User: Here is the target, the preprotein translocase subunit YajC from Oscillospiraceae: MILLLVIFYFMLIRPQRKRDKENREMLASLKVGDQITTIGGIVGTISKIKDEKIVIEIGTKTEKTPMTLERWAVRSVDKAAKNAADDSEE

And here is the starting minibinder: SREARRRLLEAQIRAAREMREELQYLRAMYRRDLAVIRAAMALQRPPSPDNIAYARELEFRIRQDEGGIATLEGMMAFLRGEVAALN

Predicted complex (target, then binder):
């Protein structure tokens, strides 16, 4: 029985834990300027983050519409924003 | 020894229970996401191929976890029978 549990863990549990951890890390790292895709398939650029709410801008560069989402509704980051990190802070 | 065997069996039961709880948590998350994407797809004309593929992946993950939960429940039942037989 022990061998079956070990095989089960590595084949089923561990791959899903890895994906869940990566997803939680992705959600924690969201920042203004990130281009994201929502779970519903909407693509937008984050313009504001407040607690568990995210405002994204959707549409064309000539007509942009704000849309408010919950943080968990982000499926992926397609293009991370580039921020100048302050390297002088240690 | 009988006590060492009991401790080992009980450890296996605890491990299986923890794995089942993890799968139950993951299944609940996938079910939530599936409901969201299905609602979004119902508003599309037609639904995008990417959304269809994502929904199908979530369905597969849910089925996989349901099978895993059933397997762990069977393992726990067997292990509990083994513990009872040590009397």
């Amino acid at each position: 029985m022990i061998l079956l549990l070990v095989i089960f863990y590595f084949m089923l549990i561990r791959p899903q834990r890895k994906r869940d951890k990566e997803n939680r890390e992705m959600l924690a790292s969201l920042k203004v300027g990130d281009q994201i895709t929502t779970i519903g398939g909407i693509v937008g650029t984050i313009s504001k983050i407040k607690d568990e709410k995210i405002v994204i801008e959707i549409g064309t560069k000539t007509e942009k519409t704000p849309m408010t989402l919950e943080r968990w509704a982000v499926r992926s980051v397609d293009k991370a924003a580039k921020n100048a990190a302050d390297d002088s802070e240690e | 020894s009988r006590e060492a065997r009991r401790r080992l069996l009980e450890a296996q039961i605890r491990a299986a229970r923890e794995m089942r709880e993890e799968l139950q948590y993951l299944r609940a998350m996938y079910r939530r996401d599936l409901a969201v994407i299905r609602a979004a797809m119902a508003l599309q004309r037609p639904p995008s191929p990417d959304n269809i593929a994502y929904a199908r992946e979530l369905e597969f993950r849910i089925r996989q976890d349901e099978g895993g939960i059933a397997t762990l429940e069977g393992m726990m039942a067997f292990l509990r029978g083994e513990v009872a037989a040590l009397n």

Where do they meet?

Reply: Two binder helices lie along the target's N-terminal helix, which is hydrophobic from M1 to I13 and polar from Q16 to R24. They also reach a second patch around the target's I39, G40, W72 and R75. All structures here are computed, and each effect on binding is a model's judgment of the interface, not a measurement.

User: What does the first trial, E22K+L26K on the binder, do?

Reply: It is predicted to be strongly deleterious. Binder E22 forms a salt bridge with target R17, and L26 rests against target Q16. With two lysines, no reliable pose emerges. Repulsion from R17 is plausible, but either swap could be responsible.

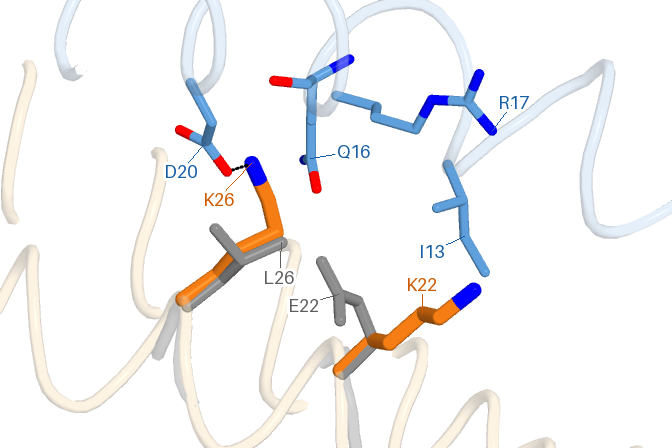
E22K+L26K near target I13, Q16, R17 and D20, with old side chains gray, new ones orange and target residues blue. Each close-up shows one of several predicted models, with close polar atoms joined by dashes; the text goes by what most predictions agree on, which may be fewer bonds.

User: What about M29N+R32V?

Reply: This pair is predicted to be strongly deleterious too. On the binder's first helix, M29 only grazes target D20 and R32 has no consistent partner, so the contacts don't explain why the complex becomes uncertain.

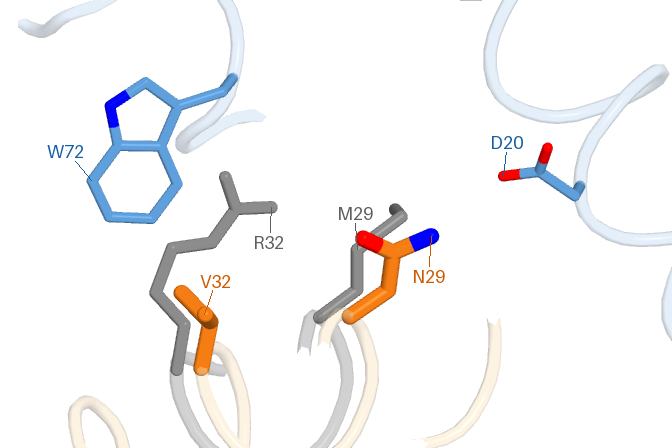
M29N+R32V overlaid on the earlier pose, near target D20 and W72.

User: And I37A+D65N?

Reply: That is predicted to be beneficial, and it becomes the current lead. Alanine gives up most of the isoleucine's contact with target I39, while N65, on the second helix, keeps the hydrogen bond to target Q16. That bond evidently needs no charge, though neither swap can be credited alone.

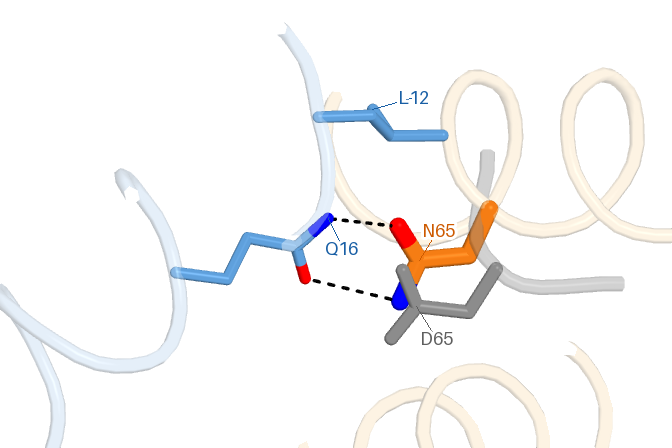
D65N beside target L12 and Q16.

User: How does L79I fare?

Reply: It is predicted to be neutral, so the lead stands. Both isomers cover target M1. Binder Q12 loses its hydrogen bond to the target's I2 backbone, at no apparent cost.

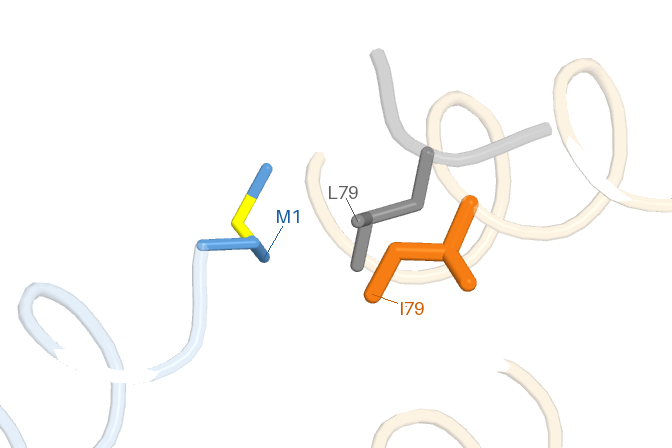
L79I beside target M1.

User: What happens with M19F?

Reply: The prediction is neutral, and methionine stays. Either side chain nestles against target F8, Y9 and I13, so the ring finds no new partner.

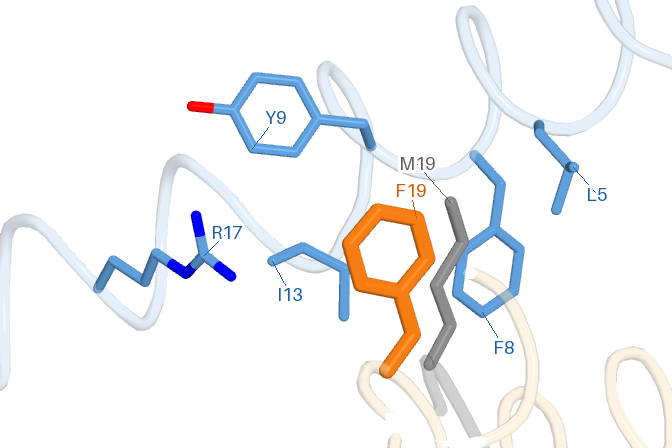
M19F among target L5, F8, Y9, I13 and R17.

User: And L8V?

Reply: It is predicted to be neutral and is not kept. The shorter valine scarcely reaches target I2, which leucine lies against, suggesting that this edge contact matters little.

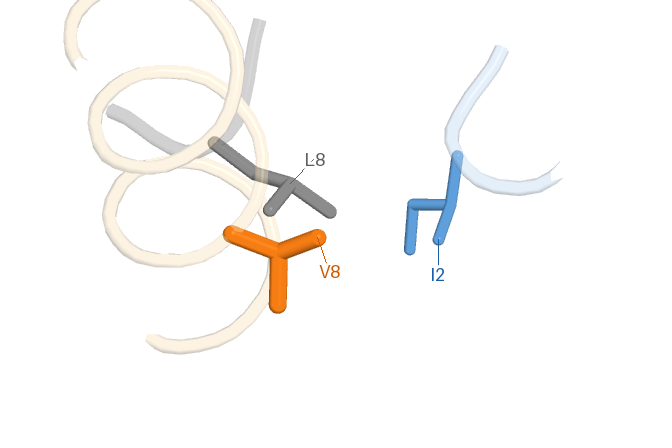
L8V beside target I2.

User: What about L8I+Y54T?

Reply: Together they are predicted to be deleterious. Binder I8 only brushes target I2, and T54 hydrogen-bonds to target R75 where tyrosine lay against it. Since valine is tolerated at position 8, the missing ring is the likelier cause, although binder contacts shift elsewhere too.

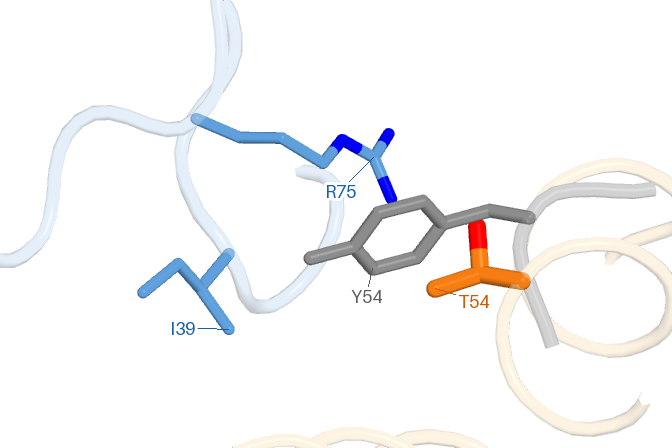
Y54T near target I39 and R75.

User: How does R61K+F78M do?

Reply: The predicted effect is deleterious. Binder K61 still puts a positive charge near target R19, and M78 still meets target M1. Elsewhere, binder M19 slips from target F8 toward L5 and M75 leaves L5, but these shifts can't be assigned to one swap.

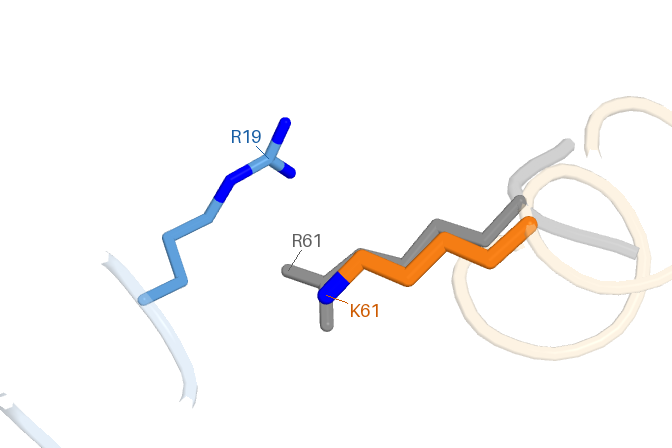
R61K beside target R19.

User: What does E22F do?

Reply: It is predicted to be strongly beneficial and joins the current lead. The salt bridge to target R17 goes, but the ring lies across I13, Q16 and R17. Burying isoleucine and the carbon stems of two polar side chains probably outweighs an exposed ion pair. Binder Y25 also gains a hydrogen bond to target R24, while Y30 loses its bond to Q16.

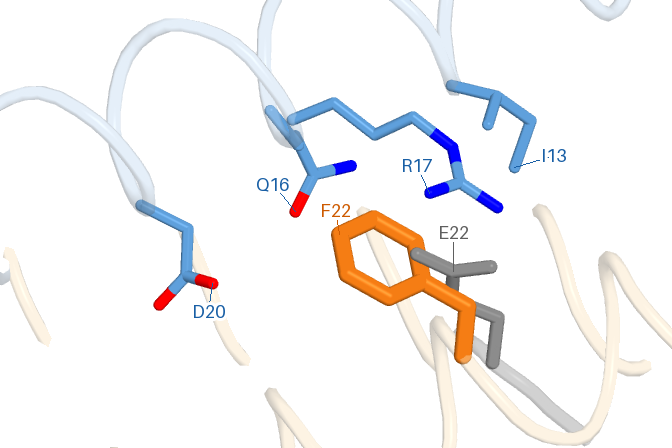
E22F among target I13, Q16, R17 and D20.

User: And Y54V+R61E?

Reply: That pair is predicted to be strongly deleterious, with no dependable pose. Glutamate might seem a better neighbour for target R19, but binder R61 also rests against that residue, and Y54 covers target I39 and R75. With both replaced, the charge reversal can't be judged separately.

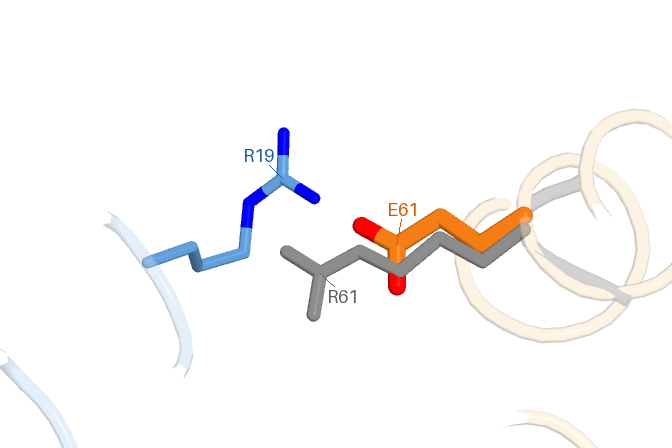
R61E overlaid on the earlier pose, beside target R19.

User: What about Y25W+D50L?

Reply: It is predicted to be deleterious. Tryptophan leans on target D20 and gives up the tyrosine's hydrogen bond to R24. Binder position 50 hardly reaches target R75 either way. The lost bond may matter, as may the lost negative charge.

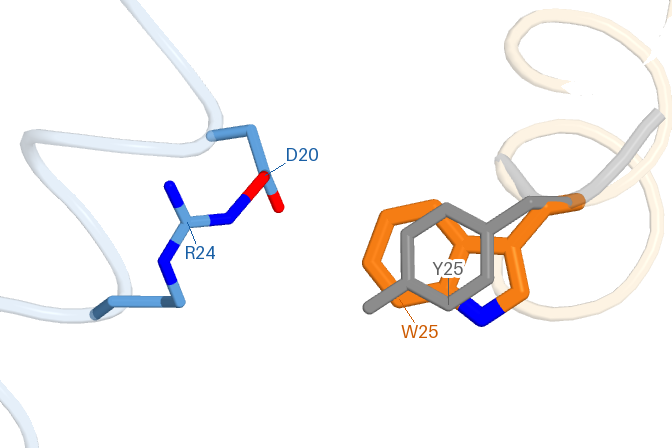
Y25W near target D20 and R24.

User: How does A40G+G68L fare?

Reply: It is predicted to be beneficial, and both swaps enter the current lead. Binder position 40 draws back from target G40, while L68 fills space against target F8 and L12 that glycine left almost empty. Binder N51 also gains a hydrogen bond to target R75. The added hydrophobic contact is a likely contributor, though it isn't tested alone.

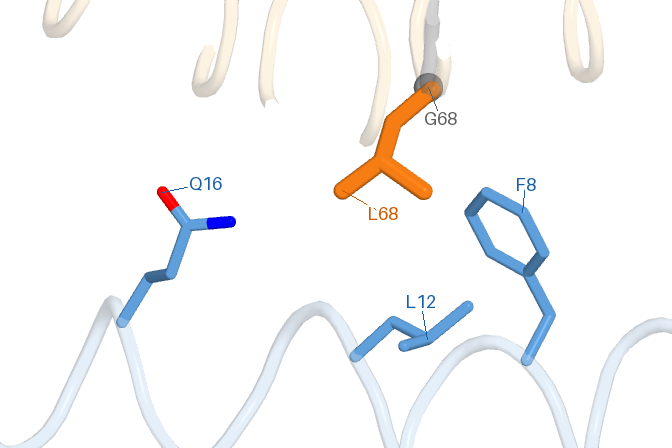
G68L beside target F8, L12 and Q16.

User: And L23W+D33I?

Reply: These are predicted to be strongly deleterious, leaving the pose unresolved. On the first helix, L23 sits against target I13 and D33 against target I39. Tryptophan may crowd its site, but the isoleucine could equally be at fault.

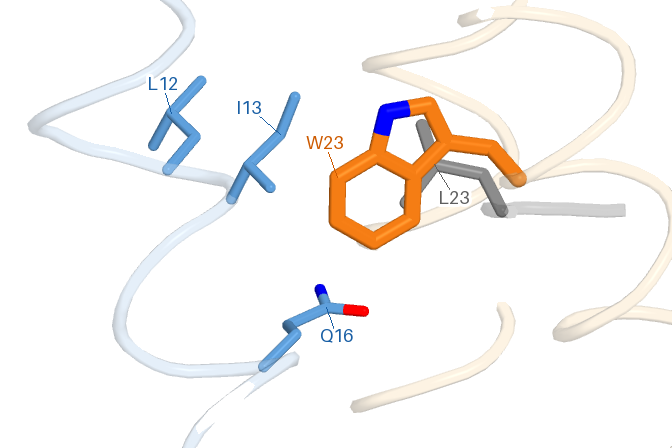
L23W near target L12, I13 and Q16.

User: What happens with F22Q+D50K?

Reply: The prediction is strongly deleterious. Glutamine only skims target Y9, I13 and R17, losing the ring's broad contact, which fits the earlier gain from phenylalanine. Binder K50 barely reaches target R75, though its positive charge could add to the cost.

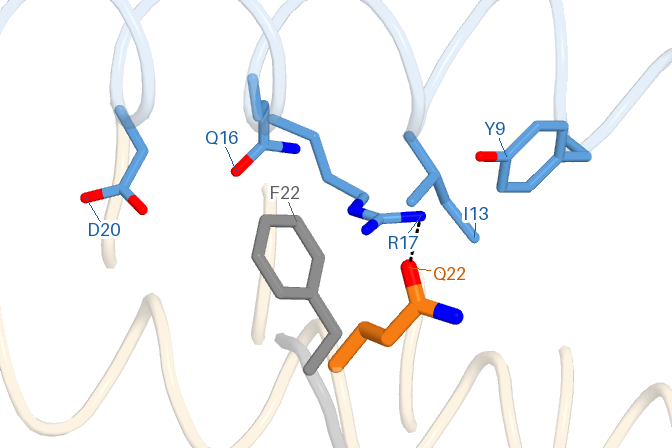
F22Q among target Y9, I13, Q16, R17 and D20.

User: What about F78Y?

Reply: It is predicted to be neutral, so phenylalanine stays. Both rings rest on target M1, and the hydroxyl adds no contact.

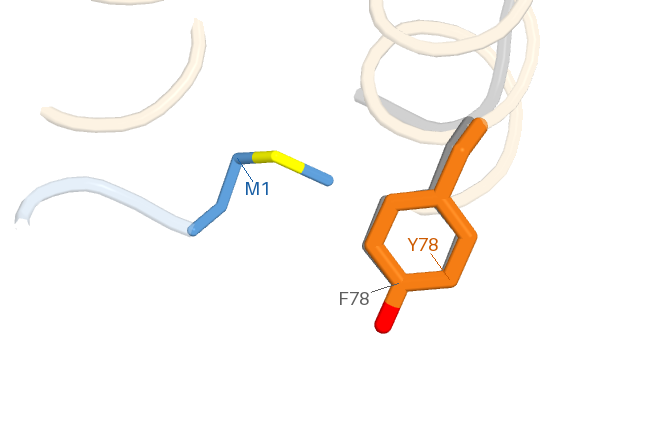
F78Y beside target M1.

User: And L23V+R32L?

Reply: A strongly deleterious effect is predicted, with no trustworthy placement of the binder. In the current lead, L23 meets target I13 and R32 lies against target W72. Valine may fall short, and leucine can't offer an aromatic ring the positive charge that arginine does.

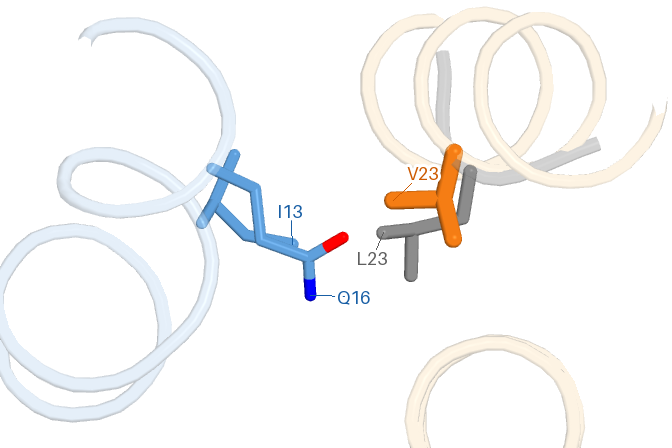
L23V overlaid on the earlier pose, near target I13 and Q16.

User: How does L23M+Y54V do?

Reply: It is predicted to be strongly deleterious. Methionine keeps target I13 and reaches Q16, but valine loses target I39. Binder F22 also comes off I13, and N51 loses its bond to R75. Every replacement at binder position 23 or 54 fares poorly, though always alongside a second swap.

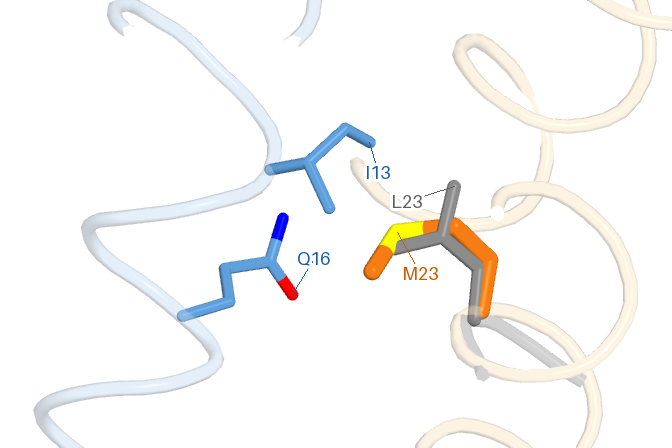
L23M near target I13 and Q16.

User: What does L26D do?

Reply: It is predicted to be deleterious. Leucine lies against target Q16 and D20, whereas aspartate gives up that packing and brings a negative charge close to D20, probably repelling it. Binder Y25 loses its bond to target R24 as well.

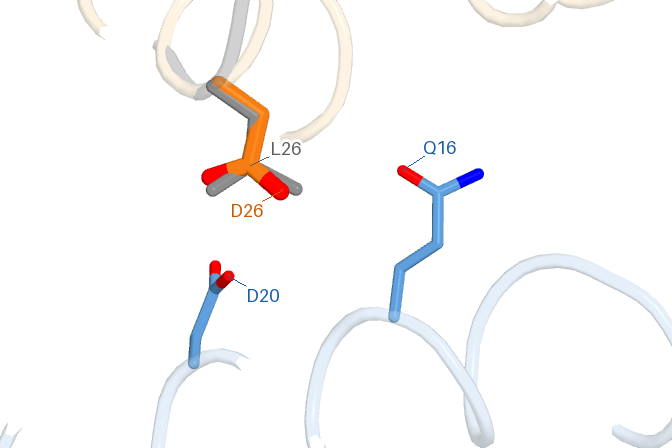
L26D beside target Q16 and D20.

User: Which design is best overall?

Reply: The one carrying E22F+I37A+A40G+D65N+G68L, with a confidently modelled interface and far better predicted binding than the start: SREARRRLLEAQIRAAREMREFLQYLRAMYRRDLAVARAGMALQRPPSPDNIAYARELEFRIRQNEGLIATLEGMMAFLRGEVAALN

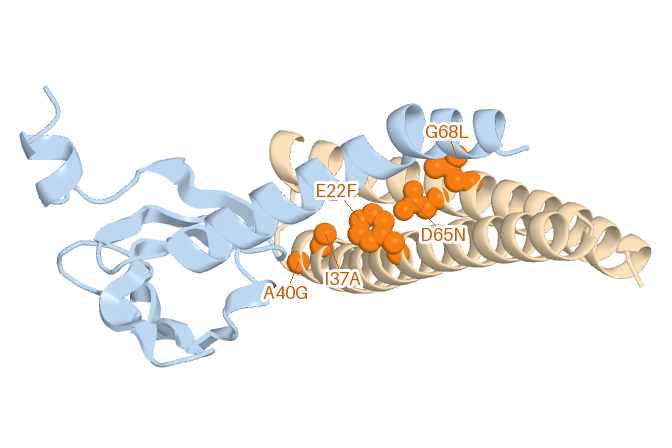
The final complex, with the target pale blue, the binder pale orange and side chains that differ from the start as orange spheres.

User: So what does this target want from a binder?

Reply: The predictions favor hydrophobic cover along its N-terminal helix, extending into the polar stretch. The clearest case is phenylalanine at binder position 22, across target I13, Q16 and R17, with leucine at 26 against Q16 and D20. Binder M19, L23 and L68 cover the target's F8, Y9, L12 and I13, while positions 8, 78 and 79, at the helix tip, tolerate similar side chains.

On evidence from paired swaps, they also favor binder Y25 and N65 for hydrogen bonds to target R24 and Q16, R32 against W72, R61 against R19, and Y54 over I39 and R75.

They disfavor an acid at binder position 26 and, less certainly, polar side chains at 22, replacing L23, or shrinking Y54.